A tyrosine on a strand of ribosome-binding factor A, a ribosome assembly protein here taken from Pseudomonadota, marks the site addressed by this 65-residue minibinder. Around it lie a sheet rich in aromatic side chains and helices that mix leucines with charged residues. All structures are computed, and every gain or loss in binding is a prediction rather than a measurement.

Target sequence: MVGRKSFHRSDRVAAQLRRDVGTLVHNAMREYGLPSVSVSDVEVTRDLAHAKVFVTAFEKDSALETLKALQQLSKELRKSLAHMMKLRHVPELHFFYDESLDRGEHIETLLKQLPTADLSEEDEGTADGDDTSH

Starting binder sequence: SSAERRRQLRQLRRELENRLGVQAFDEKYEAPSPEEGARRVARLRRRYARFFERLSELEREAAAQ

The predicted pose of the binder on its target:
Amino acid sequence: MVGRKSFHRSDRVAAQLRRDVGTLVHNAMREYGLPSVSVSDVEVTRDLAHAKVFVTAFEKDSALETLKALQQLSKELRKSLAHMMKLRHVPELHFFYDESLDRGEHIETLLKQLPTADLSEEDEGTADGDDTSH
Amino acid sequence: SSAERRRQLRQLRRELENRLGVQAFDEKYEAPSPEEGARRVARLRRRYARFFERLSELEREAAAQ
Repeated sequence: MVGRKSFHRSDRVAAQLRRDVGTLVHNAMREYGLPSVSVSDVEVTRDLAHAKVFVTAFEKDSALETLKALQQLSKELRKSLAHMMKLRHVPELHFFYDESLDRGEHIETLLKQLPTADLSEEDEGTADGDDTSH
Repeated sequence: SSAERRRQLRQLRRELENRLGVQAFDEKYEAPSPEEGARRVARLRRRYARFFERLSELEREAAAQ
């Protein structure tokens, strides 16, 4: 019977980071009067040097304002995180909107919501000059 | 040409920037070396450049209206 308890340090760090980053973001929002967001996920690289912090909000426009502010504060937040976790080194924080909860739309689909101007994907590397109409 | 069109274009730009940022993070830090990561990010940015060029055109058109 191979009952492997596979244990990755990055999984434990990611779980701990999600909790502590959530607190950190909450405190920053209140301190700086930022529109409310929720931390939905934190993903950390295997070397533990970099982390993606995903946020959601009821109002996406407000979330983008807060994301911009959080990114500007990222070095300060990283220092606060290190103090909170009692670690000398914590990952650099990179903040993103959590689009995994969207309808699963591809970026090309989003661009098609706009009135047409030709989004030419053809460049010199394509080399199929027979299909130049459109 | 309404304030709503300008708002939609700003939203689309932010969505493109967010998606590029996530993909660039992954390409950079999942690559087997920093040099390969940089090459992958540069390639990714070139693919996105067409979308940003198109967005800039639409934003100028909306501002002129």

The binder's first helix runs past the target's Tyr97 and across the sheet, while its second helix meets the target's C-terminal region. Each mutant is made from, and compared with, the working design, meaning the best design up to that point.

## Proline at position 29

The first mutant has proline in place of Tyr29, a first-helix residue that rests against the target's Thr45 and His50 and hydrogen bonds to the histidine. The replacement is computed to be strongly unfavorable. No reliable complex emerges, probably because proline both removes the aromatic contact and disturbs the helical backbone.

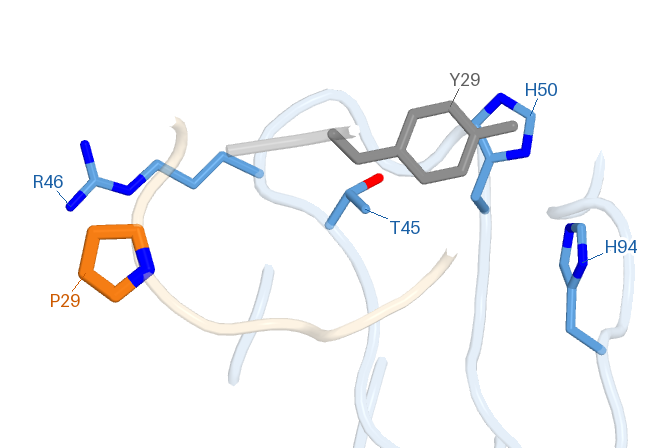
Proline (orange) in place of Tyr29 (gray), with the mutant laid onto the earlier pose beside target residues Thr45, His50 and His94 (blue). Only one of the repeated predictions is pictured each time, with dashes for its possible hydrogen bonds; the description keeps to bonds found in a majority of the models.

## Phenylalanine at position 48

Phenylalanine in place of Tyr48 removes a hydroxyl from a second-helix residue that has no persistent contact with the target. This is expected to enhance affinity, and the mutant becomes the working design. Phe48 also stays off the interface, although the binder's Glu15 now touches the target's Glu99. The contacts offer no clear explanation for the gain.

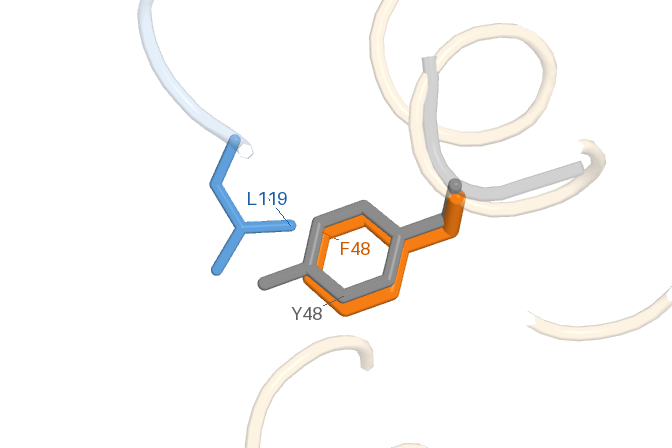
Phenylalanine in place of Tyr48, with the old binder laid onto the new pose and the target's Leu119 shown.

## Positions 33, 51 and 54

This mutant combines aspartate in place of Ser33, threonine in place of Phe51 and glutamate in place of Arg54. Ser33 lies in a loop clear of the target; on the second helix, Phe51 meets the target's Leu111 and Leu119, and Arg54 grazes its Leu114 and Pro115. Predicted affinity is essentially unchanged, so the working design stays. Thr51 touches the target's Leu114, while Glu54 lies against its Pro115 and Thr116 and hydrogen bonds to the latter's backbone. First-helix contacts also rearrange, suggesting an even exchange overall.

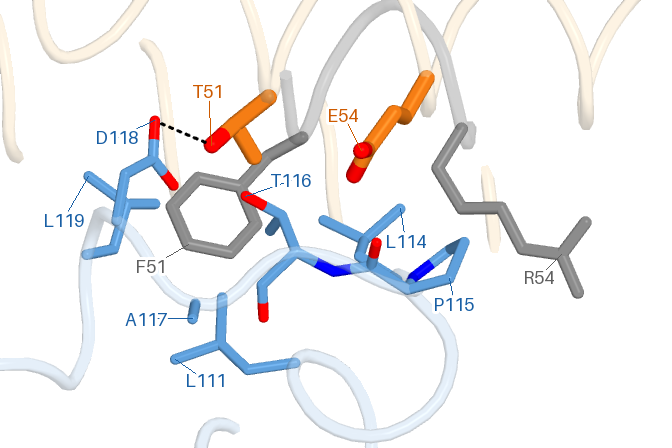
Threonine in place of Phe51 and glutamate in place of Arg54, near target residues Leu111, Leu114, Pro115, Thr116 and Leu119.

## Tyrosine at position 18

Here tyrosine stands in place of Asn18, which sits against the target's Tyr97 and hydrogen bonds to that residue's backbone and to the target's Glu99. The replacement is expected to reduce affinity greatly, and the binder can no longer be placed with confidence. A small amide suits the exposed backbone of a strand, whereas a bulky ring probably cannot fit there or make the same bond.

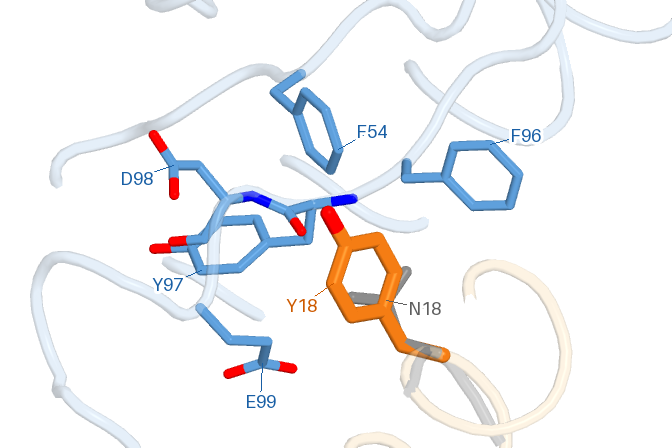
Tyrosine in place of Asn18, laid onto the earlier pose near target residues Phe96, Tyr97 and Glu99.

## Leucine at position 19

Leucine in place of Arg19 alters a first-helix side chain that spans the target's Glu99 and Ile107. The computed effect is highly unfavorable. Leu19 keeps the contact with Ile107, which the binder's Glu15 now also reaches, but loses Glu99. Arginine plausibly serves both neighbors, offering its aliphatic stem to the isoleucine and its positive tip to the acid.

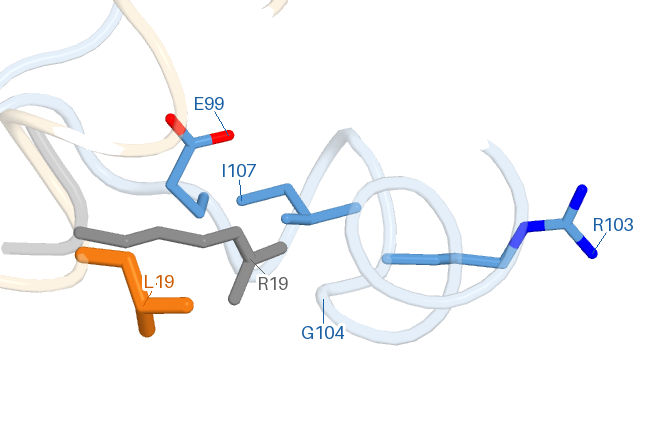
Leucine in place of Arg19, with target residues Glu99, Arg103, Gly104 and Ile107.

## Tyrosine at position 25

The binder's Phe25 nestles among the target's Thr45, His50, Ala51, Lys52 and His94. With tyrosine in its place, affinity is expected to fall sharply. No dependable binding arrangement is found. Since only a hydroxyl is added, the likely reason is that the ring's tip has no room for it, or no partner for a buried polar group.

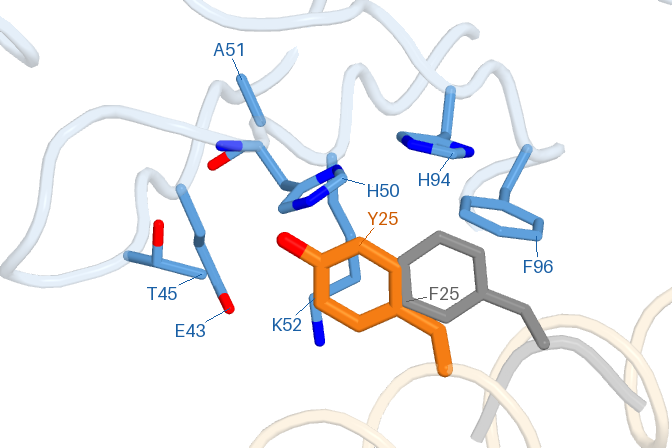
Tyrosine in place of Phe25, with target residues Thr45, His50, Ala51, Lys52 and His94.

## Isoleucine at position 12

Isoleucine in place of Leu12 changes the shape of a first-helix side chain that leans on the target's Leu110. This is computed to be very unfavorable. Ile12 only brushes Leu110, and the binder's Glu15 parts from the target's Glu99. Branching next to the backbone may give a poorer fit, and it also suits a helix less well.

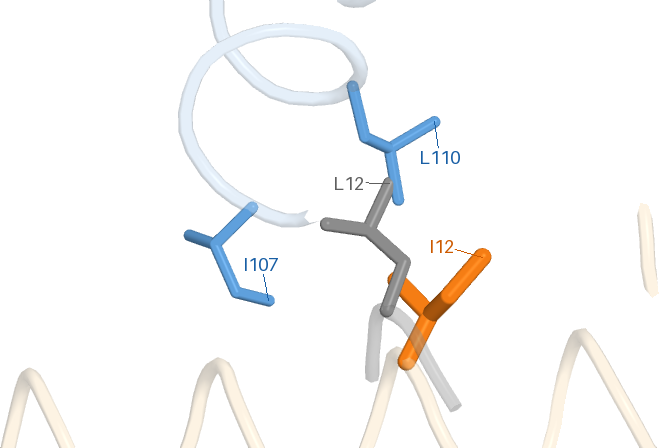
Isoleucine in place of Leu12, beside the target's Ile107 and Leu110.

## Serine at position 29

This mutant carries serine in place of Tyr29, which contacts the target's His50 in the working design. A large reduction in affinity is expected, and the modelled complex is uncertain. Serine lacks proline's backbone constraint yet fares similarly, which suggests that loss of the tyrosine side chain matters in both cases.

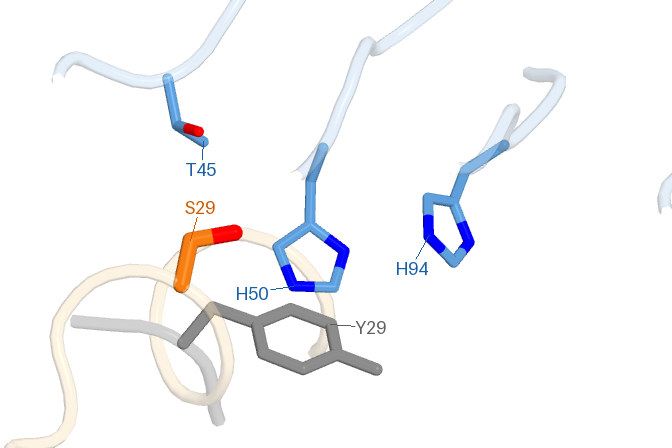
Serine in place of Tyr29, with target residues Thr45, His50 and His94.

## Phenylalanine at position 14

Phenylalanine in place of Arg14 changes a first-helix residue that forms a salt bridge with the target's Asp61 and touches its Leu64. The replacement is computed to be favorable and enters the working design. Phe14 lies against the target's Lys60, Leu64, Leu67 and Tyr97, while the binder's Glu15 loses touch with the target's Glu99. Covering this largely nonpolar patch between helix and strand appears to be worth more than the salt bridge.

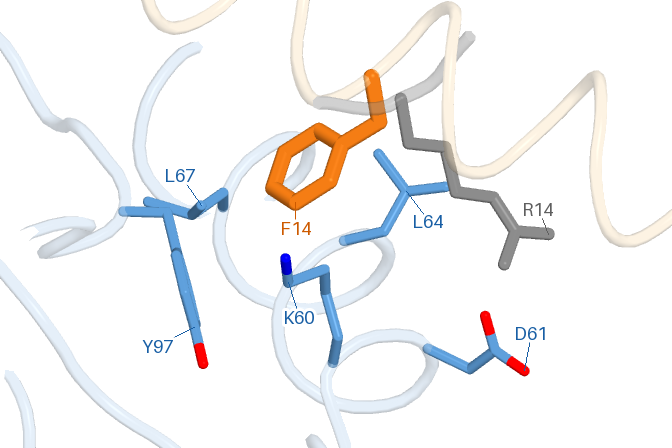
Phenylalanine in place of Arg14, among target residues Lys60, Asp61, Leu64, Leu67 and Tyr97.

## Positions 8, 15 and 30

Three first-helix replacements come together: arginine in place of Gln8, leucine in place of Glu15 and glycine in place of Glu30. Of the old residues only Glu15 steadily engages the target, pairing with its Lys60 but lying near the like charge of its Asp102. The combination is expected to enhance affinity, and all three are carried forward.

The binder shifts, Leu15 settles against the target's Lys60, Tyr97 and Ile107, and the binder's Phe14 gains the target's Ala63. Arg8 and Gly30 make no lasting contact. Added nonpolar packing and relief of repulsion at position 15 are plausible causes, but no mutant isolates that replacement.

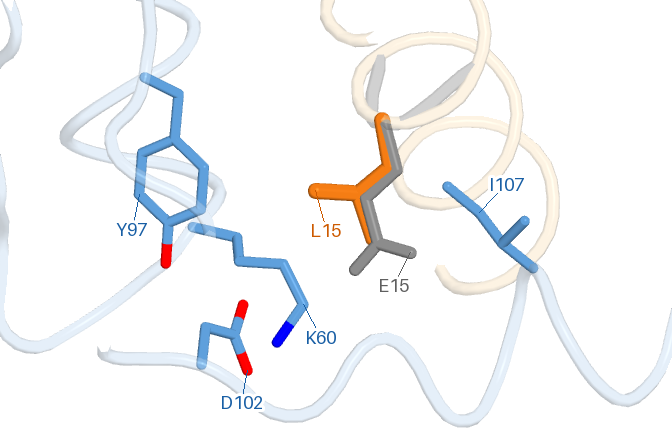
Leucine in place of Glu15, with the old binder laid onto the new pose near target residues Lys60, Tyr97, Asp102 and Ile107.

## Asparagine at position 16

Asparagine in place of Leu16 puts a polar group where the binder lightly touches the target's Ile107 and Leu110. The change is computed to be severely unfavorable. Asn16 holds no contact and the binder moves, separating its Arg19 from the target's Ile107, its Val22 from Phe54 and its Tyr29 from His94. New contacts, including a salt bridge from binder Arg40 to target Asp41, do not compensate. Leucine may help to stabilize and position the helix.

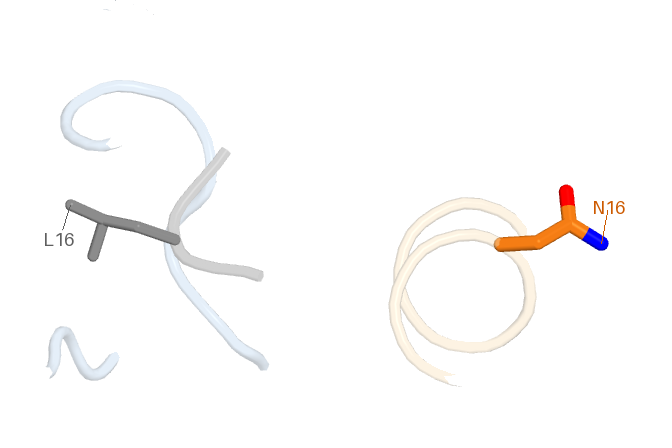
Asparagine in place of Leu16, with the old binder laid onto the new pose and no target residue near enough to draw.

## Positions 14, 18 and 29

This mutant has arginine in place of Phe14, histidine in place of Asn18 and phenylalanine in place of Tyr29. Phe14 covers the target's Ala63, Leu64, Leu67 and Tyr97, Asn18 bonds to the Tyr97 backbone, and Tyr29 meets the target's His50 and His94. Together the replacements are expected to reduce affinity drastically. No trustworthy pose results. Returning to arginine undoes a favorable change and histidine may fit poorly against the strand, but the individual contributions cannot be separated.

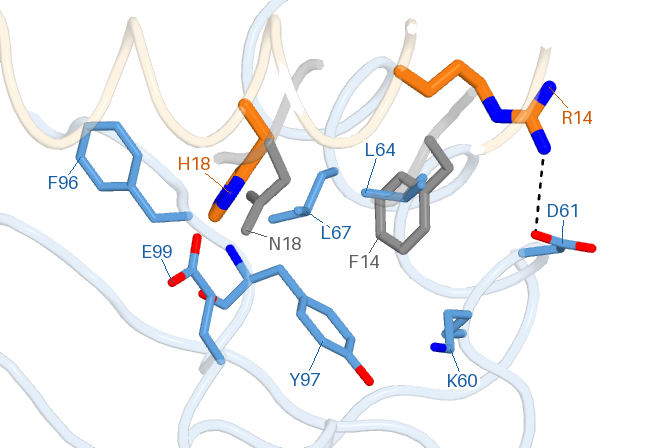
Histidine in place of Asn18 and arginine in place of Phe14, with target residues Asp61, Leu64, Leu67, Tyr97 and Glu99.

## Threonine at position 51

Threonine in place of Phe51 now appears alone, removing a ring that rests on the target's Leu111 and Leu114. The effect is computed to be about neutral, and Phe51 is retained. Thr51 makes no stable contact, so this part of the second helix seems to contribute little.

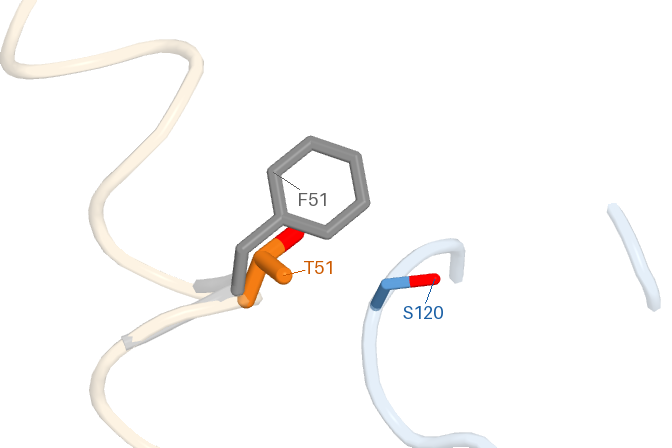
Threonine in place of Phe51, with the old binder laid onto the new pose and the target's Ser120 shown.

## Tryptophan at position 54

Tryptophan in place of Arg54 brings a large ring to a position touching the target's Leu114. Affinity is expected to remain much the same, and the working design stands. Trp54 contacts the target's Leu111 and Leu114 and hydrogen bonds to its Pro115 backbone. These additions may count for little because the target here passes into a loop that could be mobile.

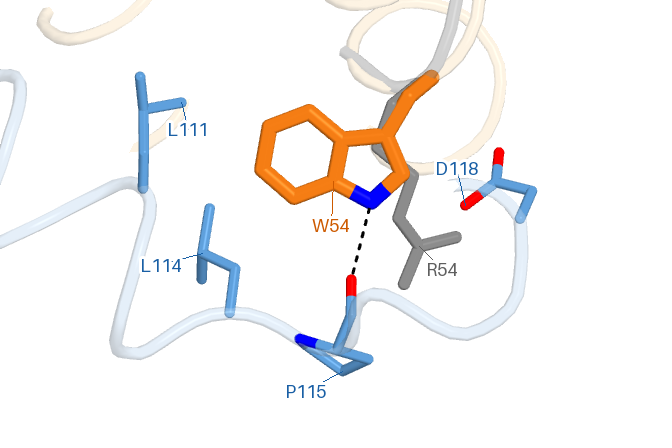
Tryptophan in place of Arg54, with the old binder laid onto the new pose near target residues Leu111, Leu114 and Pro115.

## Positions 7, 12 and 50

The replacements here are histidine in place of Arg7, glutamine in place of Leu12 and tryptophan in place of Arg50. The old residues skim the target's Asp61, Ile107 and Pro115, respectively. The set is computed to be strongly unfavorable. His7 still grazes Asp61, but Gln12 and Trp50 lose contact. The binder shifts, and its Arg19, Val22 and Phe51 leave the target's Ile107, Phe54 and Leu111, respectively. Loss of Leu12 is a reasonable suspect given the isoleucine mutant, although the other replacements may contribute.

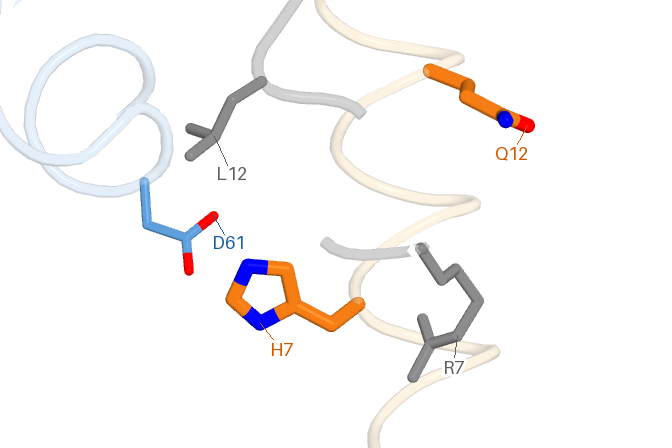
Glutamine in place of Leu12 and histidine in place of Arg7, with the old binder laid onto the new pose and the target's Asp61 shown.

## Phenylalanine at position 22

The binder's Val22 sits on Phe54 and Phe96 of the target's sheet. Phenylalanine in its place is expected to reduce affinity. The new ring touches the same residues and gains no others, so its bulk probably crowds a space that valine already fills.

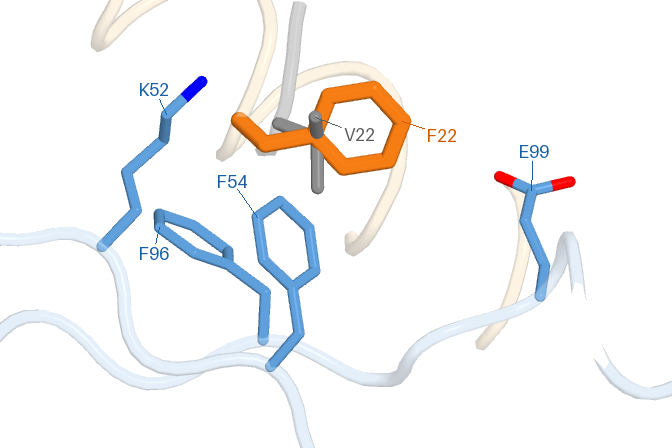
Phenylalanine in place of Val22, with target residues Lys52, Phe54, Phe96 and Glu99.

## Tyrosine at position 8

Tyrosine in place of Arg8 changes a residue early in the first helix that has no regular partner on the target. The replacement is computed to be neither favorable nor unfavorable and is not kept. Tyr8 reaches the target's His106, a contact that is probably too peripheral to matter.

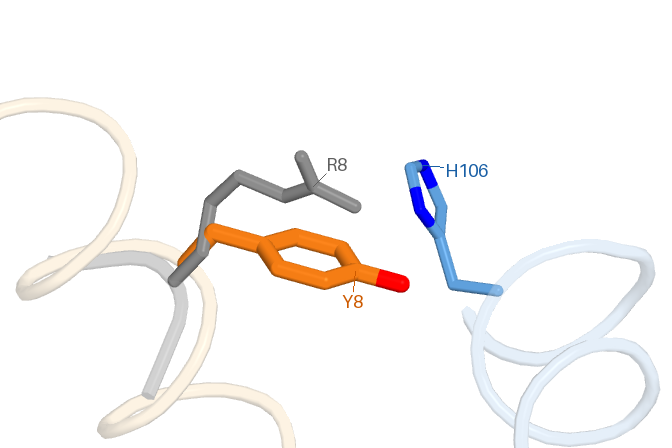
Tyrosine in place of Arg8, beside the target's His106.

## Threonine at position 8

Threonine in place of Arg8 puts a small polar side chain at the same unengaged position. Little change in affinity is expected, and arginine stays. Thr8 just reaches the target's Leu110. The position appears tolerant of both size and charge.

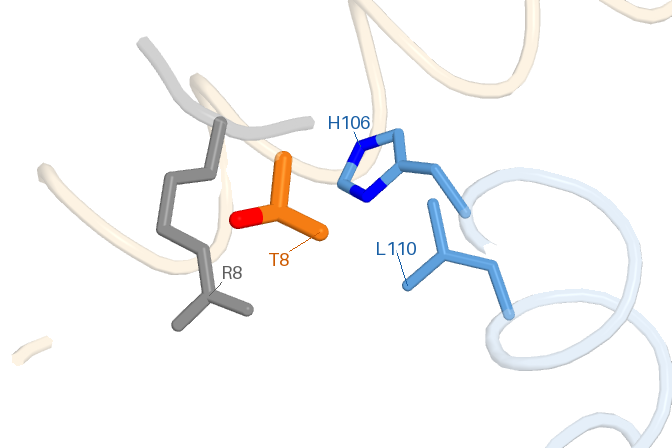
Threonine in place of Arg8, near the target's His106 and Leu110.

## Leucine at position 25

Leucine in place of Phe25 exchanges the ring that contacts the target's Thr45, His50, Ala51, Lys52, His94 and Phe96 for an aliphatic group. This is expected to reduce affinity substantially. Leu25 retains only Lys52 and His94, while the binder's Tyr29 gains a hydrogen bond to the target's His50 but leaves His94. Together with the tyrosine mutant, this suggests a pocket closely matched to a plain phenyl ring.

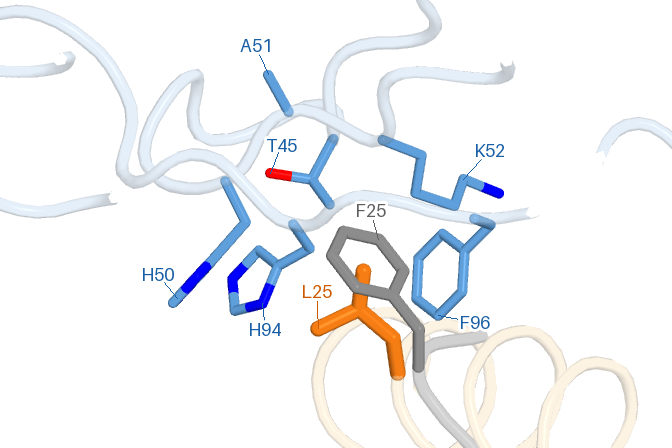
Leucine in place of Phe25, with target residues Thr45, His50, Ala51, Lys52, His94 and Phe96.

## The resulting design and the target's preferences

The best design of the series carries arginine in place of Gln8, phenylalanine in place of Arg14, leucine in place of Glu15, glycine in place of Glu30 and phenylalanine in place of Tyr48. Its interface is modelled with confidence, and it is computed to be far more favorable than the start.

Final binder sequence: SSAERRRRLRQLRFLLENRLGVQAFDEKYGAPSPEEGARRVARLRRRFARFFERLSELEREAAAQ

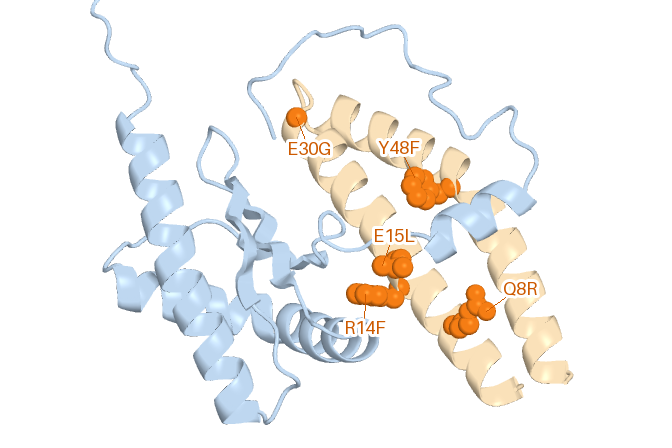
The whole final complex, with the target pale blue, the binder pale orange and side chains that differ from the start as orange spheres.

The predictions favor an interface carried by the binder's first helix. Around the target's Tyr97, they favor phenylalanine at binder position 14, asparagine at 18 to bond with the strand backbone and, less certainly, leucine at 15. Over the sheet they favor a compact valine at 22, phenylalanine at 25 and tyrosine at 29; the salt bridge from binder Asp26 to target Lys52 is present but untested. Toward the target's Glu99, Ile107 and Leu110, they favor arginine at 19 and leucines at 12 and 16, even though those leucines make little direct contact.

Binder positions 8, 51 and 54 appear permissive, and phenylalanine is preferred to tyrosine at 48 for reasons the contacts do not reveal. The predictions weigh against extra bulk at 18 or 22, a hydroxyl or a smaller side chain at 25, loss of the ring at 29, leucine at 19, and replacement of the leucines at 12 and 16.